The starting design is a 69-residue minibinder that lays two helices against its target, the 14 kDa phosphohistidine phosphatase.

Target sequence: MAAVRDVEIDPDGTFKYILVRLQRPGGGEQRDIVRGTKAAEFHNHIFEKVNPEMEKLGYECKCLGGGKIDHNSKEKKIRVFGLSTGYGKADHSVTVEILKKVYTDYEITWSDDKK

Starting binder: SLDEIFDEEEIREFRYARRFYREYRRRQRRRGGSSSGSDDDAIAANAARYFLLLLRNMLRRILLFLRNQ

The two are predicted to dock like this:
């Protein structure tokens, strides 16, 4: 877990994100991480990058859903919303709690709306 | 209608995932290559699995829409 960041998202813009659960085979360690980038046209593209990276570190990955993030670093605001068509809607309240631990000086909100 | 349920991006994603699923099925029918042993085969299998997830969730949303009519 020390080599895995809790959050990797683009510094600015509106982009897709997924909430991913990492688990050690056989139980024990379980951890949720946030990954988002405007380079991904579809949520599946994010998972296809994350999954092999985590498997190299010995983790199994499960996508818990997705959505979008609007990240404004100038105003220090993050908005989490929307859903993934394929993976479903992430529990955005979980995502927000993870983001708050990294972006401690931000206003971070969530919505079930698609926009 | 489906346009009330899914936007253009979601329909585009469906077409993309369906294309990869069709190509995966064609490879499996030919059986000329091994079912394992390359990163490209693993990527194709994951893409086909993703299409099935996508179909499931889109169908669920259609059924919920119809129930609320």
């Amino acid at each position: 877990m020390a080599a895995v960041r809790d959050v990797e998202i683009d510094p600015d813009g509106t982009f897709k994100y997924i909430l991913v659960r990492l688990q050690r085979p056989g139980g024990g360690e379980q951890r949720d991480i946030v990954r988002g980038t405007k380079a991904a046209e579809f949520h599946n593209h994010i998972f296809e990058k994350v999954n092999p990276e985590m498997e190299k570190l010995g983790y199994e990955c499960k996508c818990l859903g997705g959505g979008k993030i609007d990240h404004n670093s100038k105003e220090k605001k993050i908005r989490v919303f929307g859903l993934s068509t394929g993976y479903g809607k992430a529990d955005h309240s979980v995502t927000v709690e993870i983001l708050k631990k990294v972006y401690t000086d931000y206003e971070i909100t969530w919505s079930d709306d698609k926009k | 209608s489906l346009d009330e349920i899914f936007d253009e991006e979601e329909i585009r994603e469906f077409r993309y995932a369906r294309r990869f699923y069709r190509e995966y099925r064609r490879r499996q029918r030919r059986r000329g290559g091994s079912s394992s042993g390359s990163d490209d085969d693993a990527i194709a299998a994951n893409a086909a699995r993703y299409f099935l997830l996508l179909l499931r969730n889109m169908l669920r949303r259609i059924l919920l829409f119809l129930r609320n009519q």

All structures and outcomes here are computed predictions, untested by experiment.

On the binder's first helix, R12, E13 and Y16 gather around target F42, while E9, E10 and R12 form salt bridges. On the second, Y50, L53, L54, N57 and M58 cover the target loop from T85 to Y87. Each mutant is built on the best design so far and compared with it.

The first mutant changes N to R at position 46, a second-helix site with no lasting target contact. The substitution is predicted to stabilize the complex greatly. R46 forms a salt bridge with target E48 and rests against N51, while binder Y16 shifts its hydrogen bond from target H45 to N44. The long, positive side chain probably reaches an acid that asparagine cannot. R46 is carried forward.

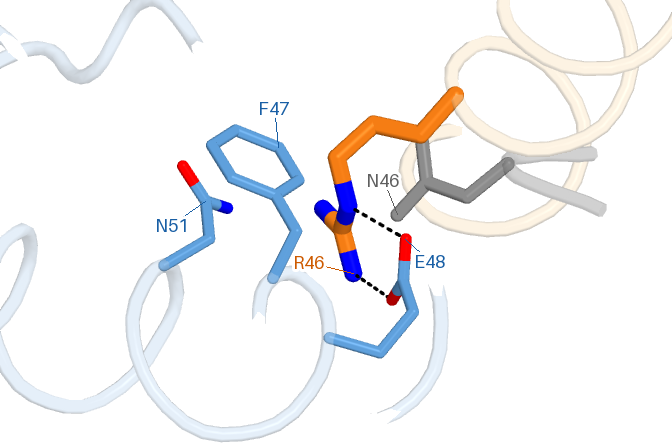
N to R at position 46, with the old side chain gray, the new one orange, and target F47, E48 and N51 blue. Dashes in these pictures mark polar contacts in a single prediction; the description keeps to bonds found in a majority of the models.

Consider E to W at position 9, E to Q at 10, E to L at 13 and Y to K at 50. The glutamates touch target K16, T85 and F42 respectively, and the tyrosine touches target N44 and Y87. If you make these substitutions, predicted binding goes down sharply. No reliable pose emerges. Losing acids near the target's lysines may contribute, but no substitution can be singled out.

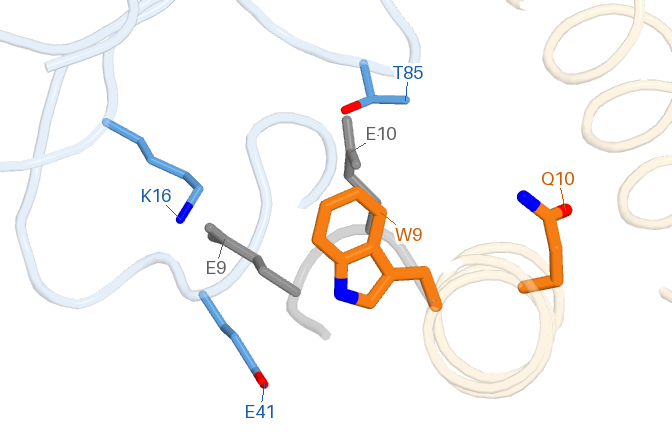
E to Q at position 10 and E to W at 9, overlaid on the earlier pose, with target K16, E41 and T85.

Another mutant combines E to Y at position 9, E to H at 13, Y to H at 16 and R to L at 46. Binder E9 and R46 pair with target K16 and E48, while binder E13 and Y16 lie against target F42. This form is expected to grip the target far less tightly. Its placement is uncertain, though neither tyrosine nor leucine could preserve those salt bridges.

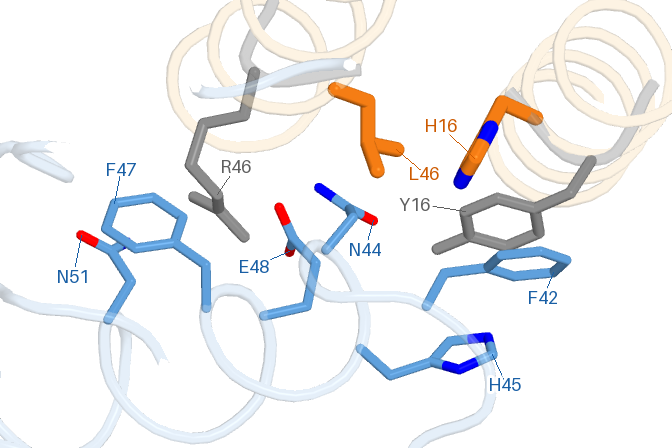
Y to H at position 16 and R to L at 46, overlaid on the earlier pose, with target F42, H45, E48 and N51.

Now take Y to E at position 16 alone. The tyrosine lies against target F42, N44 and H45 and hydrogen-bonds to N44. For this mutant, computed affinity declines steeply. E16 still touches F42 and hydrogen-bonds to H45, but leaves N44, and binder R46 slips off target N51. The likely cost is reduced contact with this target helix, with too little to compensate.

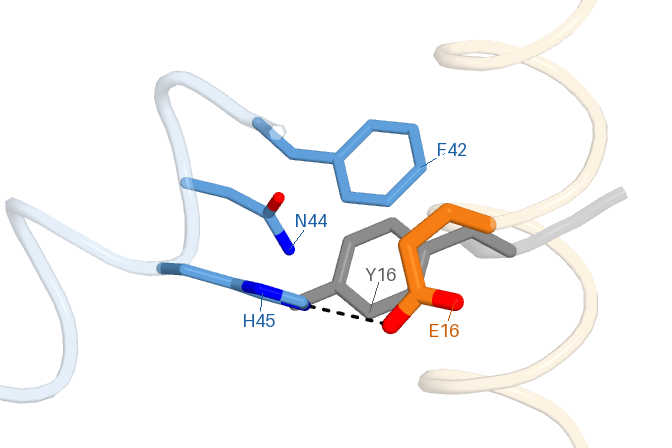
Y to E at position 16, with target F42, N44 and H45.

Next come E to N at position 10, E to F at 13, Y to H at 16 and F to N at 20. Between them, the original residues touch target T85, F42, N44, H45 and E48. Incorporating the set is predicted to reduce affinity greatly. With no dependable pose, we can only suspect that too much of the first helix's binding face has changed.

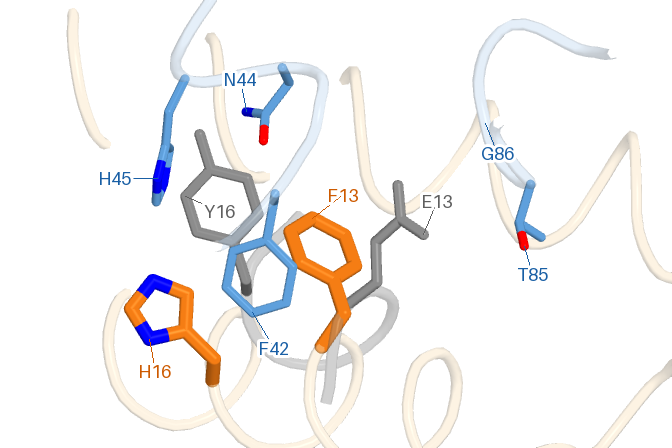
Y to H at position 16 and E to F at 13, with target F42, N44, H45 and T85.

Suppose the binder undergoes R to L at position 25, G to N at 37, I to A at 43 and R to L at 60, all sites without persistent target contact. Its complex is expected to form less readily. The replacements also stay off the target. Binder F20 loses target E48 and binder Y50 gains target G86, which does not clearly explain the decline.

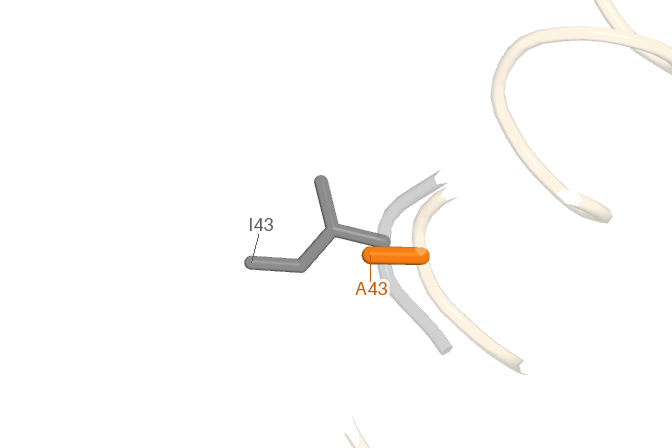
I to A at position 43, with no target residue close enough to draw.

A subtler substitution is E to Q at position 13, where glutamate rests against target F42. The modelled outcome is a much less stable complex. Q13 keeps that contact and hydrogen-bonds to target T85, while binder E10 loses its own bond to T85. Glutamine is about the size of glutamate, so the missing charge or the rearranged hydrogen bonding may be responsible, despite salt bridges gained elsewhere.

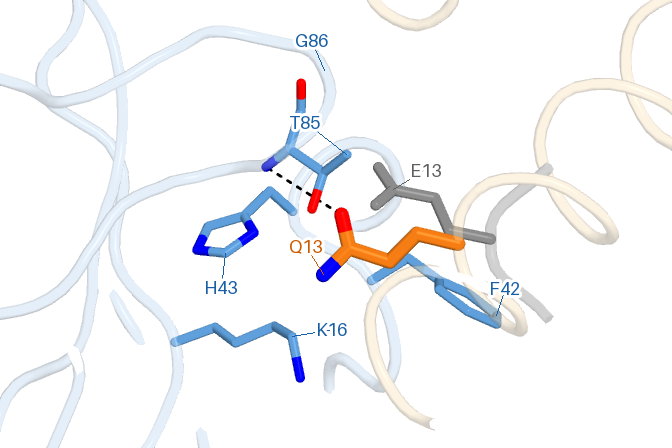
E to Q at position 13, with target K16, F42 and T85.

The next mutant has S to G at positions 34 and 36, D to E at 40 and R to E at 49. None of the old residues holds on to the target. With these substitutions, predicted binding goes down a long way. The new residues make no lasting contacts either, so the cause is unclear. A floppier loop or the charge reversal could play a part.

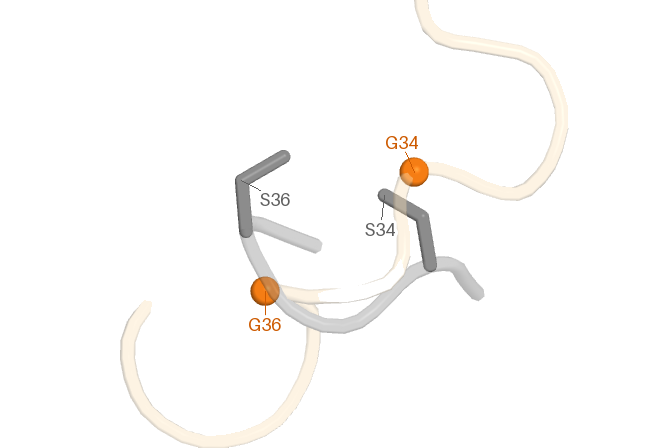
S to G at positions 34 and 36, with the old binder overlaid on the new pose and no target residue nearby.

Take E to Q at position 10, E to A at 13, Y to R at 16 and R to P at 61. Binder E10 bonds to target T85, E13 and Y16 meet target F42, and R61 sits near the similarly charged target K114. This form is predicted to hold the target much less tightly. It cannot be placed reliably. Lost first-helix contacts and a helix-disrupting proline plausibly outweigh any relief of repulsion.

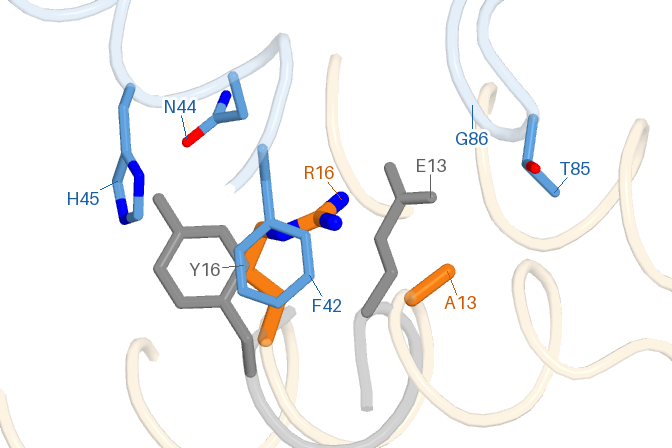
Y to R at position 16 and E to A at 13, overlaid on the earlier pose, with target F42, N44, H45 and T85.

Now combine Y to E at position 16, D to E at 39, A to Q at 47 and L to Q at 53. The tyrosine touches target F42, N44 and H45, the leucine grazes target G86 and Y87, and the other two make no regular contact. For this mutant, computed affinity improves.

E16 again touches target F42 and bonds to H45, but now binder Q47 hydrogen-bonds to target N44 and leans on E48. Binder Q53 bonds to the backbone of target G86, while binder E39 stays free. Since E16 alone is harmful, its companions apparently compensate, perhaps because Q47 takes over the bond that tyrosine supplied. A substitution's value depends on its neighbors. All four are carried forward.

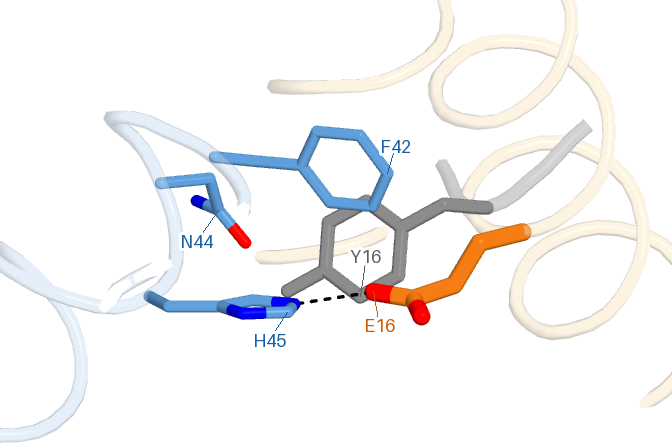
Y to E at position 16 in the combined mutant, with target F42, N44 and H45.

On this background come E to A at position 9, E to I at 16, Q to N at 47 and L to A at 54. The old residues' partners include target K16, H45, N44 and G86, respectively. Incorporating these substitutions is expected to reduce affinity severely. The binder shifts: A9 has no salt bridge, I16 meets target E41 and F42 without the H45 bond, N47 retains only target N44, and A54 only target T85. Binder R12 also loses target E41 and F42. Shorter or uncharged side chains probably anchor the original pose less well.

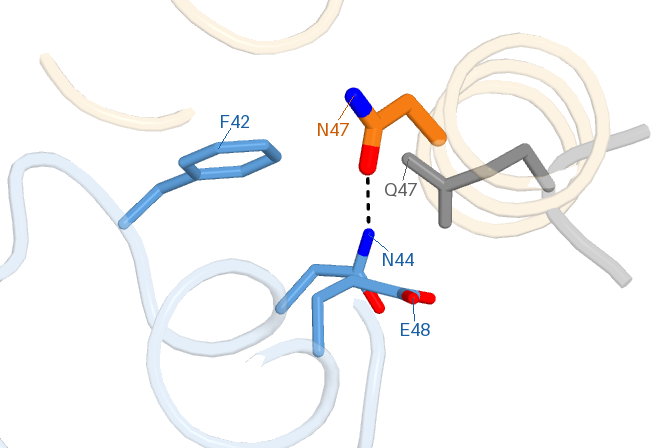
Q to N at position 47, with target F42, N44 and E48.

Consider E to Y at positions 9 and 16, Y to H at 50 and Q to Y at 53. The glutamates engage target K16, F42 and H45, and the others cover target N44, G86 and Y87. If the binder undergoes these changes, its complex is predicted to form far less readily. No trustworthy pose results. Bulky rings may crowd sites that held polar bonds, although tyrosine at 16 was acceptable earlier.

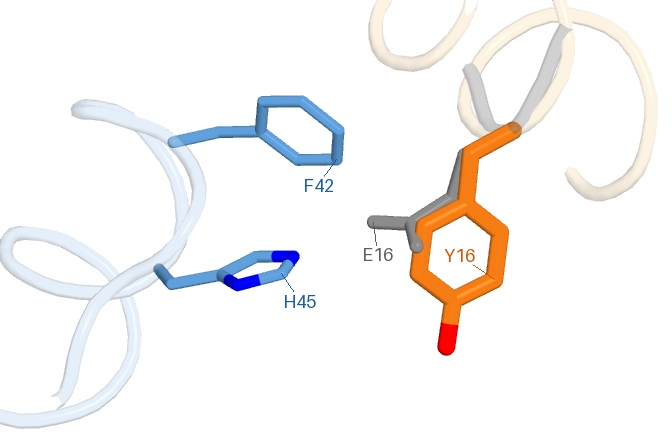
E to Y at position 16, overlaid on the earlier pose, with target F42 and H45.

Another mutant changes A to R at position 42, where alanine has no regular target partner. In the prediction, this leaves the complex about as stable as before. R42 forms a salt bridge with target E55, but a peripheral charge pair may barely repay the cost of shedding water and ordering a long side chain. The substitution is not kept.

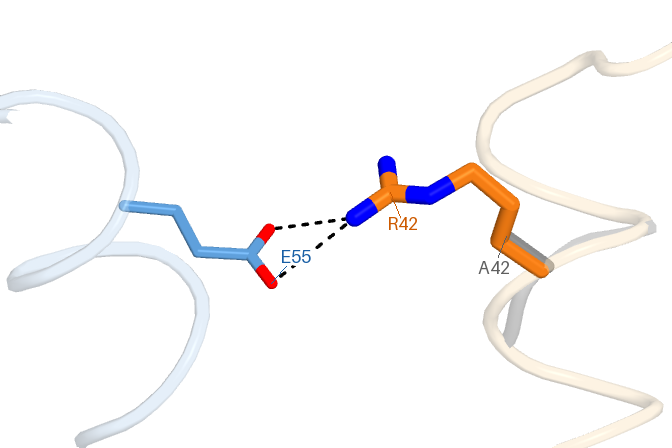
A to R at position 42, with target E55.

In the connecting loop, S to P at position 35 replaces a residue that makes no sustained target contact. If you make this substitution, predicted binding roughly stays put. Proline does not engage the target either, and the loop seems to tolerate its stiffness. Serine remains.

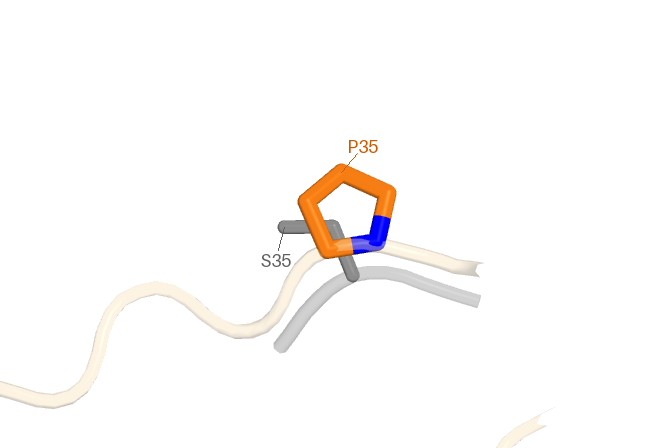
S to P at position 35, with no target residue in range.

Near the binder's amino terminus, D to S at position 3 removes an acid with no settled target partner. This form is expected to grip about as tightly. Serine also finds no partner, suggesting that this charge matters little. Aspartate stays.

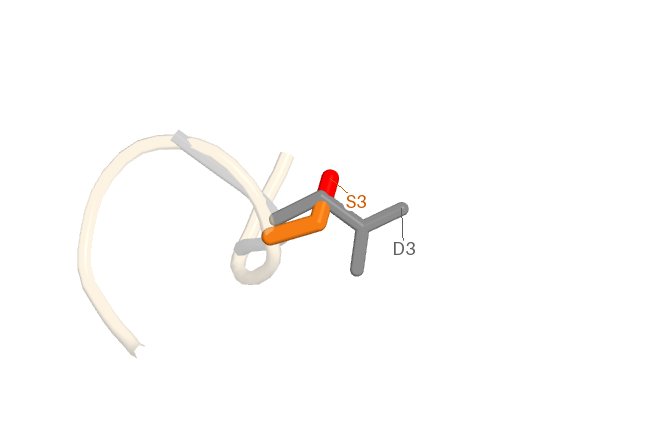
D to S at position 3, with no target residue nearby.

Take E to P at position 13, where glutamate lies against target F42. For this mutant, modelled affinity declines drastically. No convincing pose is found. Proline removes the charge, as glutamine did, and probably also distorts the first helix.

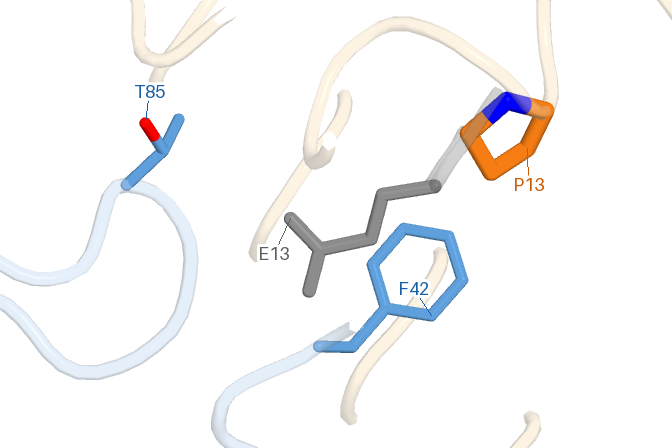
E to P at position 13, with target F42 and T85.

The best design overall carries E16, E39, R46, Q47 and Q53. It is predicted to bind far better than the starting design, with a confidently modelled interface.

Its sequence: SLDEIFDEEEIREFREARRFYREYRRRQRRRGGSSSGSEDDAIAARQARYFLQLLRNMLRRILLFLRNQ

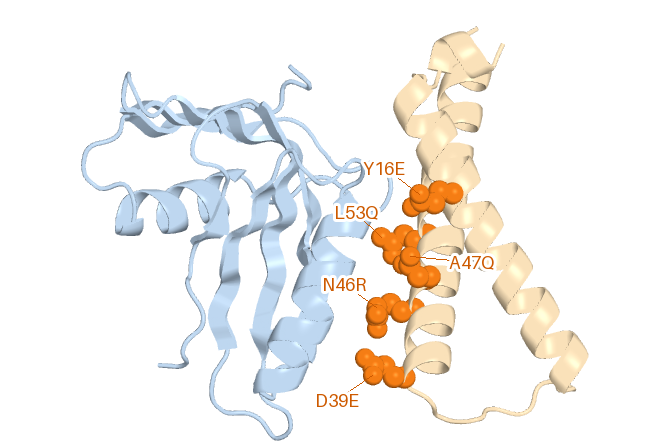
The final complex, with the target pale blue, the binder pale orange and side chains that differ from the start as orange spheres.

The predictions favor a binder that surrounds target F42 with long, charged side chains: E9 pairing with target K16, R12 pairing with target E41, and E13, where even glutamine is costly. Along the target helix, they favor arginine at binder position 46 opposite target E48, the only improvement traced to a single substitution. They also appear to favor a hydrogen bond to target N44, from binder Y16 or Q47. Against the target's T85 to Y87 loop, the favored design packs with Y50 and L54 and hydrogen-bonds through E10, Q53 and N57, although these roles are not tested individually.

The predictions argue against proline in the binding helices, against removing binder Y16 without compensating contacts, and against trading several polar interface residues for small or bulky ones at once. Even sites that do not touch the target deserve caution when changed together.